# Mutating a nanobody against Neorhizobium phosphopantetheinyl transferase

Target enzyme: MTYAVEKTGLDVPRDWVIAATVSAARAAFSGLQALSDVEIAQGARFLRSEDGERYRAAHLLKRHLLGATTGERPQELQFDREVNGKPVLRGITPLDFNLSHSDDWVIAGVSLTGRIGVDVEAERPEPFWREIAGSFLTPAELVAARDSDFLKFWTAKEAGLKAHGAGFAIMPNGVTVAEDGDGFAMQVESMVLRCSWQGLDETHMLAVATTGDMPEIAICRNAAELTAALERISVPVSAAASG

Starting nanobody: QVQLQESGGGLVQAGGSLTLSCAVSGLTFSGYNMGWFRQAPGKEREFVAAISDDGDDIYYTDSVKGRFTISRDNAKNTVFLQMNSLKPEDTAVYYCAASGLPGGANSKLFQSYSYWGQGTQVTVSS

Folding the sequences together gives this model.
Amino acid sequence: MTYAVEKTGLDVPRDWVIAATVSAARAAFSGLQALSDVEIAQGARFLRSEDGERYRAAHLLKRHLLGATTGERPQELQFDREVNGKPVLRGITPLDFNLSHSDDWVIAGVSLTGRIGVDVEAERPEPFWREIAGSFLTPAELVAARDSDFLKFWTAKEAGLKAHGAGFAIMPNGVTVAEDGDGFAMQVESMVLRCSWQGLDETHMLAVATTGDMPEIAICRNAAELTAALERISVPVSAAASG
Amino acid sequence: QVQLQESGGGLVQAGGSLTLSCAVSGLTFSGYNMGWFRQAPGKEREFVAAISDDGDDIYYTDSVKGRFTISRDNAKNTVFLQMNSLKPEDTAVYYCAASGLPGGANSKLFQSYSYWGQGTQVTVSS
């Protein structure tokens, strides 16, 4: 079954990113089993319990975000992979989604307007970034970037390449991130992406890259915030202007 | 001491299949992206496939898409490469590699991998 998702009549966000803590997702989705047998089995294969918990939380977040976006029941969503390996939602287009995680953060993004990539990472000491800077910064970026910029460049390029999906021959140090209004622009082959950053806590940075509309970002540290975000996604928001 | 040990290589006729395995010890496997590279005689080592630490992000070089499948089992500390529809051009030494660098986009970069196996020979006869 294939159909397009339509949202009608209002200037409401069609694209969303939810950044949730593992504890928020576990609490919000407690008692709800939406995972497939495959996801349950995969989550059970982690030796450390916290890795399995994060895996389950991320995939529950994915399913509830996509369920809210499409109107489908989370447990009934089915997934395939593109020939390049990027996961896609079976039978529902246009729609793109992407996941990321770091420590206790799980991120899910959805776009009805283009391709989307998300990446979250914790800040690392400057010597770490300097050791690998040549692998992900262009020569011009190496000259211009301040040490405080490395995490931003890293996450933007990861998010952008994940949104692109098809060209993993492309080296991150061959992709330029440039200022574009309040955010940044990035070009990967013929694909032009807009990128924005969002601090999640004192050490974690989220980058979002999209070929479509810049998504609204919901940061959820508890079950109530996550539930409220999913409710906003499920219905047009008449009181919140598109931003 | 980190150790990556490939197995499953061998001689196979064109059109055949092989499964490579790589057993990993000495690191927390669930924290590492895993990759397969190959090197044919007289050629540079080239990227084949990679899989993220949780298995969610998967990458292939163009010449193997649709024929090869990478997977991992975090309970067994093992990464796999299922190779179907093998061609003589797939003949190479195949190397398993591990990267502790964040993100998936760097998984194709040779320089991103800190740990390497000794390699297993795959030979595809015409």

The nanobody's CDR1, CDR2 and nearby framework meet a largely polar stretch of the target, including R45, D51, H59, R81 and H101. CDR3 lies against acidic E121 and E158 and hydrophobic F128, W154 and F168.

All structures and outcomes here are computed, and nothing is measured. Numbering is sequential along each chain, without an antibody scheme. Mutations are always in the binder, and the template is the best design so far, initially the starting nanobody.

## G31S and S107A

Neither G31 in CDR1 nor S107 in CDR3 has a steady target contact. This variant is predicted to bind more loosely than the template. S31 only grazes target R48 and A107 finds no lasting partner, so the contacts don't explain the loss.

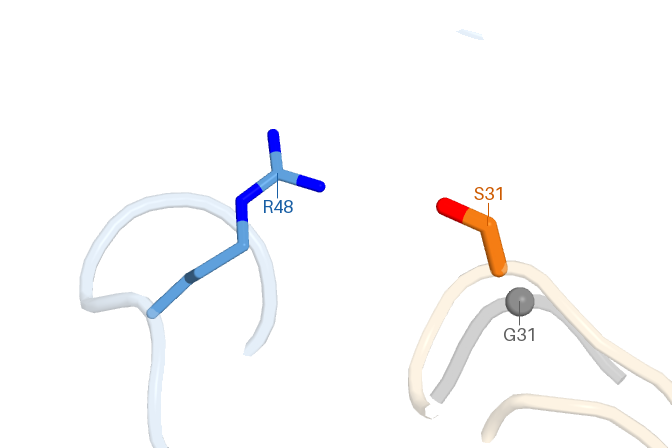
G31S beside target R48, with the old side chain gray, the new one orange and target residues blue. Throughout, dashed lines are the polar contacts of just the one model drawn; the text follows the consensus of the predictions, so the two can differ.

## I58R, G100N and S107A

In CDR2, I58 rests against target R81. In CDR3, G100 brushes target R124 and S107 has no partner. The computed verdict is beneficial, and this variant becomes the template.

R58 still lies against R81 despite their like charges, N100 makes no steady contact, and A107 meets target F168. Binder Y60 gains contact with target G85, while binder K65 loses its hydrogen bond to target N84. Added packing may help, but no single mutation can take the credit.

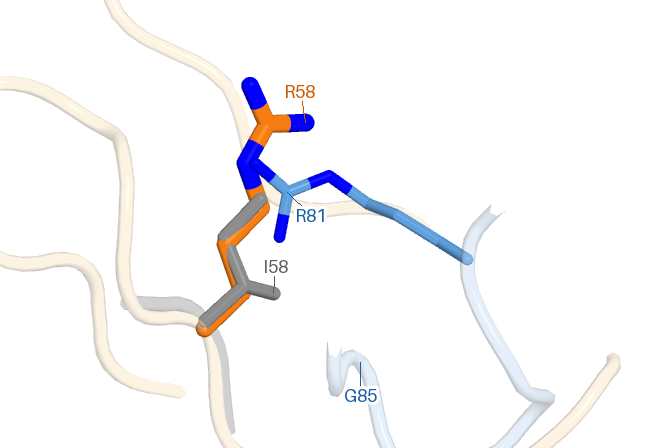
I58R with target R81 and G85.

## Y59F

Y59 in CDR2 sits against target F168. Removing its hydroxyl is predicted to weaken binding. F59 keeps that contact, and binder D54 even picks up target F46. The hydroxyl may suit the polar surroundings, though no lost hydrogen bond accounts for the result.

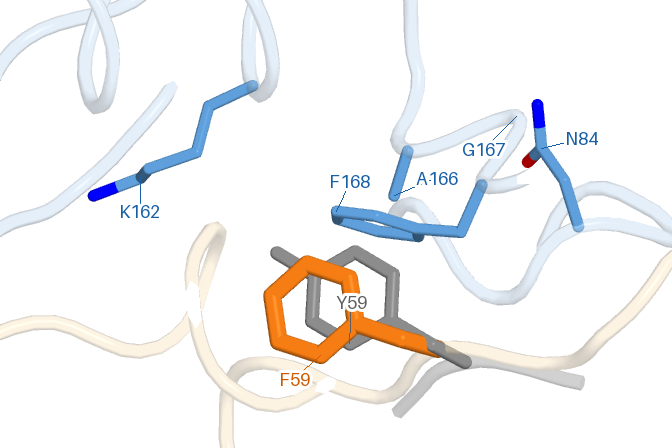
Y59F with target N84, K162 and F168.

## G31S and G104I

G31 has no steady partner, and G104 in CDR3 only skims target F168. Modelled binding is better than the template's, so both mutations carry forward.

The I104 backbone hydrogen-bonds to target E158, S31 grazes target R48, and binder D54 gains target F46. Since G31S appeared in an earlier losing pair, G104I is the likelier contributor, perhaps by stiffening the loop, but it isn't tested alone.

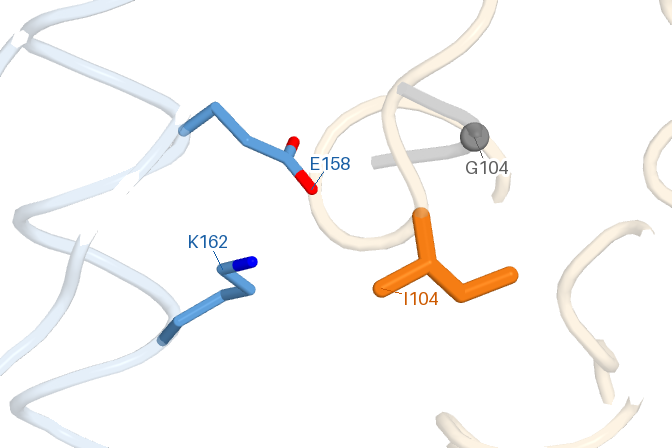
G104I with target E158 and K162.

## R58I and A105R

R58 lies against target R81. A105 in CDR3 nestles against target E158 and L161, with a backbone hydrogen bond to E158. Once these mutations are introduced, the nanobody becomes a far weaker predicted binder.

The model cannot place it reliably, so there are no new contacts to read. Arginine may be too large for the space alanine fills.

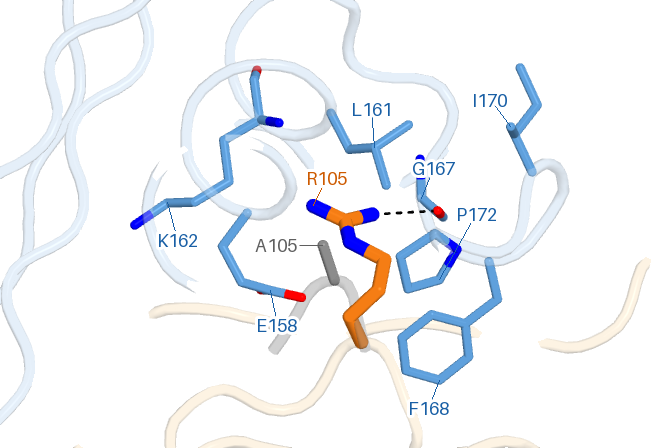
A105R with target E158, L161, K162 and F168.

## S30Y

S30 in CDR1 hydrogen-bonds to target D51. The variant is expected to bind much less strongly than the template.

Y30 leans on target F46 and D51 without that bond. Binder D53, D54 and L101 also lose contacts with target H101, F46 and W154, respectively. The bulky ring probably shifts the binder as well as removing a well-placed hydroxyl.

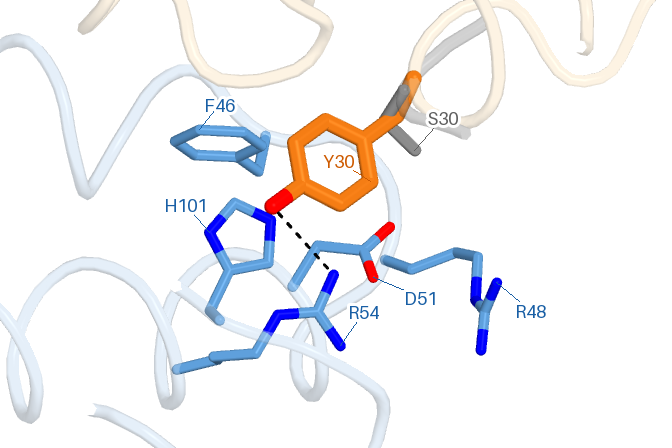
S30Y with target F46, R48 and D51.

## G103P

G103 in CDR3 makes a backbone hydrogen bond to target E121. The prediction is looser binding than the template's. P103 contacts target W154 and E158, but the E121 bond is gone. Proline has no backbone NH to offer a carboxylate, and packing apparently doesn't compensate.

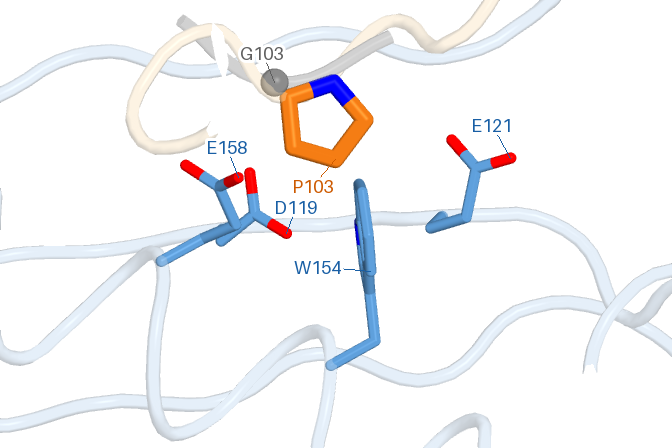
G103P with target E121, W154 and E158.

## G103L

Leucine now replaces the same glycine, the backbone partner of target E121. The computed verdict is strongly detrimental.

L103 loses that bond and only brushes target F168. Binder L101 and N106 come off target W154, and binder D53 loses its bond to target H101. A hydrophobic side chain seems to fit this acidic spot poorly, displacing the loop.

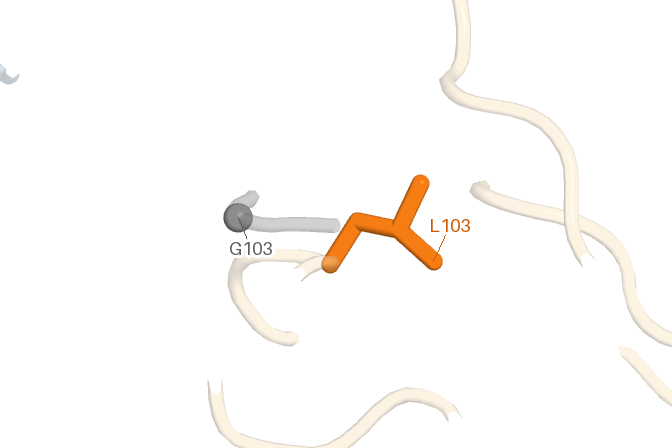
G103L with the old binder laid onto the new pose and no target residue near enough to draw.

## Y113K

Y113, late in CDR3, has no steady target contact. Lysine here is predicted to strengthen binding, and the variant becomes the template.

K113 forms a salt bridge with target E131, the likely source of the gain. Packing also rearranges: binder L109 takes over target I132 and W154 from binder L101, and binder N106 leaves W154.

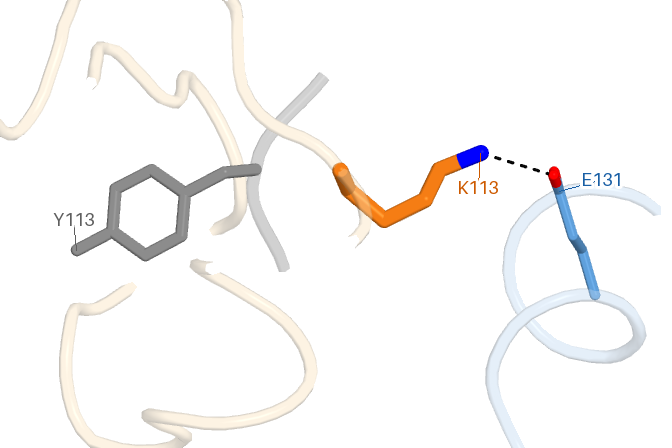
Y113K with target E131.

## G103K, I104L and A107T

The backbones of G103 and I104 bond to target E121 and E158, respectively, while I104 and A107 both touch target F168. Predicted binding is on par with the template, which stays.

K103 forms salt bridges with target D119 and E121 and bonds to the backbone of target H101. L104 loses its E158 bond and most of its hold on F168, while T107 keeps F168. Gains and losses may cancel. Position 103 can evidently accept a long side chain, plausibly because this one complements the local charge.

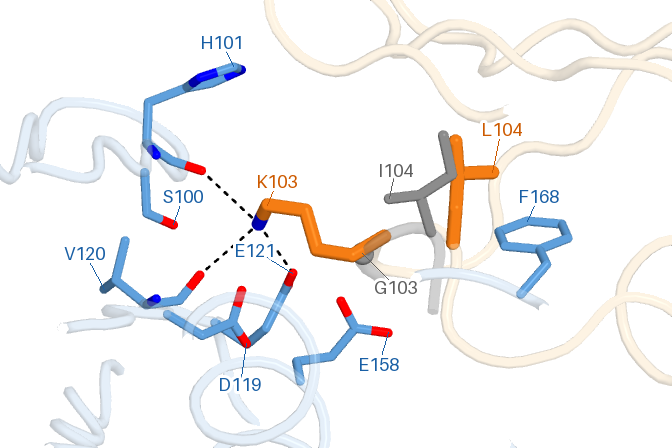
G103K and I104L with target H101, D119, E121, E158 and F168.

## R58I and A107S

These reversions affect R58, against target R81, and A107, against target F168. With both in place, the modelled binder is neither tighter nor weaker, and the template stays.

I58 contacts target R81 and G85, and S107 keeps F168, though binder D54 loses target F46. Both positions look tolerant, which points to A105R as the likely cause of the earlier large loss.

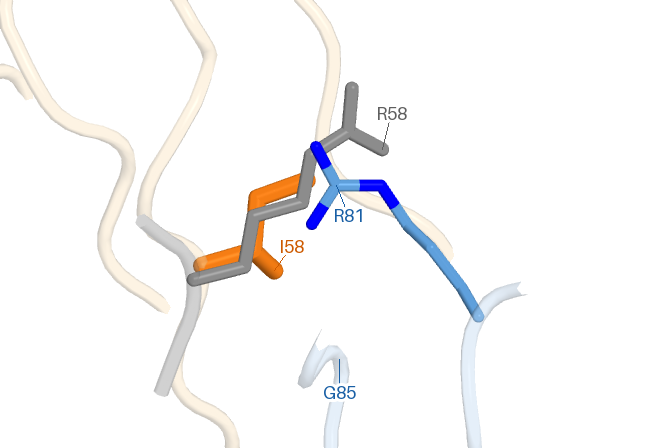
R58I with target R81 and G85.

## G55D, A105L and A107P

G55 in CDR2 and A105 make backbone hydrogen bonds to target R81 and E158, respectively, and A107 touches target F168. This variant is expected to bind less strongly than the template.

D55 keeps its bond and adds a salt bridge to R81, and P107 keeps F168. L105 contacts target E158 and L161 but loses the backbone bond, and binder D54 leaves target F46. Crowding at 105 would fit the arginine result, although any of these mutations could contribute.

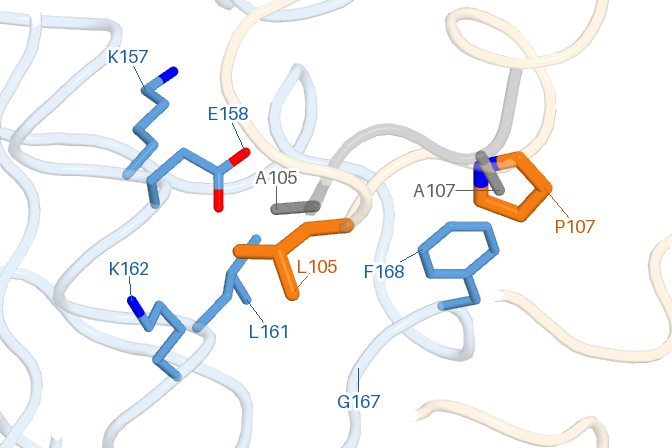
A105L and A107P with target E158, L161 and F168.

## S30G and D56L

S30 hydrogen-bonds to target D51. D56 in CDR2 bonds to target H59 and, through a backbone interaction, R81. The predicted outcome is far looser binding than the template's.

G30 hardly reaches D51, L56 trades its hydrogen bonds for packing against target H59 and L99, and binder D54 loses target F46. Losing polar anchors in both loops probably explains the drop, but their shares can't be separated.

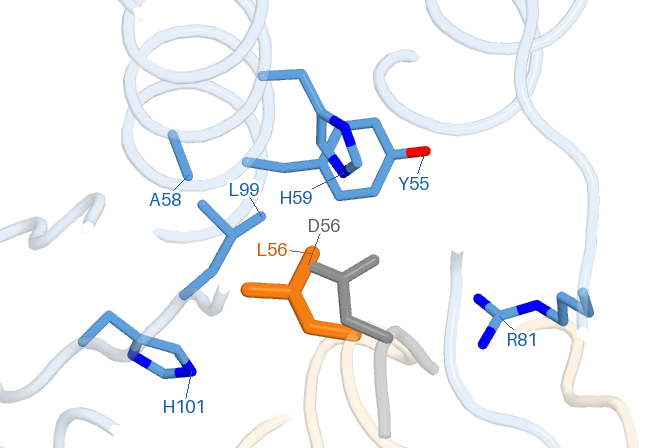
D56L with target H59, R81 and L99.

## S30Y and I104L

S30 bonds to target D51, while I104 touches target F168 and bonds to target E158 through its backbone. The modelled verdict is strongly detrimental.

Y30 again lies against target F46 and D51, and L104 keeps F168, but both hydrogen bonds vanish. S30Y caused a large predicted loss alone, so it is the main suspect.

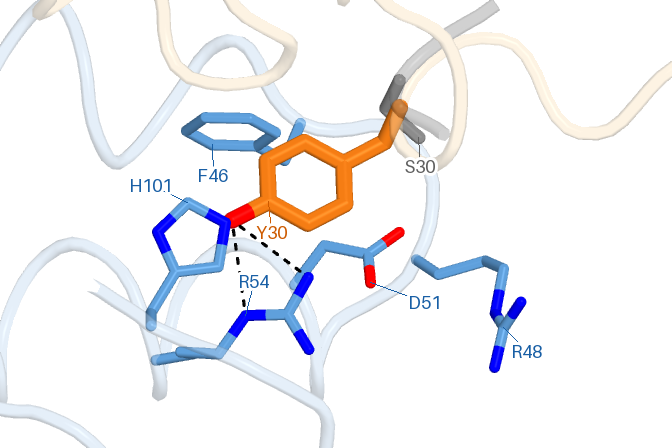
S30Y with target F46, R48 and D51.

## G55Y and G103P

These glycines make backbone hydrogen bonds to target R81 and E121, respectively. The pair is predicted to weaken binding.

Binder Y55 keeps its bond, adds one to the backbone of target R45, and contacts target Q42, F46 and Y55. P103 loses the E121 bond, binder Y60 leaves target N84 and G85, and binder D54 leaves F46. G103P was unfavorable alone, so the tyrosine's own effect remains uncertain.

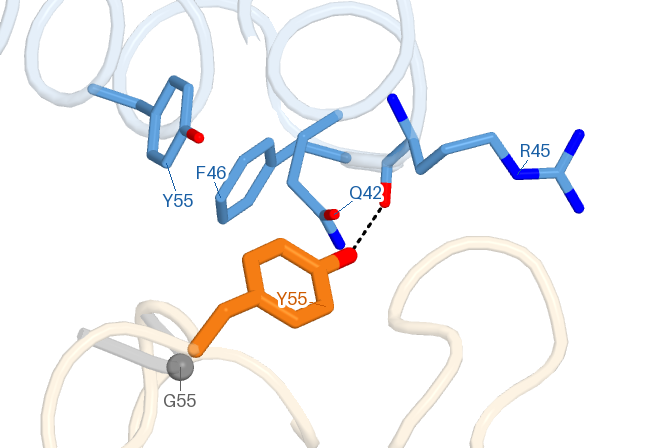
G55Y with target Q42, R45, F46 and Y55.

## The resulting design

The best design carries G31S, I58R, G100N, G104I, S107A and Y113K. Its modelled interface is confident, and its predicted binding is far better than the starting nanobody's.

Final sequence: QVQLQESGGGLVQAGGSLTLSCAVSGLTFSSYNMGWFRQAPGKEREFVAAISDDGDDRYYTDSVKGRFTISRDNAKNTVFLQMNSLKPEDTAVYYCAASNLPGIANAKLFQSKSYWGQGTQVTVSS

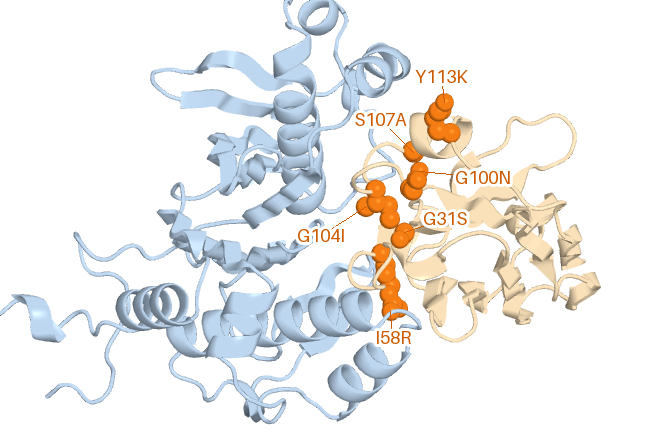
The final complex, with the target pale blue, the binder pale orange and changed side chains as orange spheres.

## What this target wants

On the polar side, the predictions favor a small hydrogen-bonding serine at binder position 30 for target D51 and, less directly, aspartate at 56 for target H59 and R81. Tyrosine is preferred to phenylalanine at 59, beside target F168, while 58 and 107 appear permissive.

In CDR3, they favor preserving the backbone bonds from G103 to target E121 and from I104 and a small A105 to target E158. Binder L101, P102 and L109 supply nonpolar packing around target F128, I132 and W154, though none is varied here. The clearest single gain comes from a positive charge at 113, facing target E131.

The predictions argue against an aromatic ring at 30, proline or leucine at 103 and, more tentatively, bulk at 105. Variants that trade these hydrogen bonds for hydrophobic contact repeatedly fare worse in the models.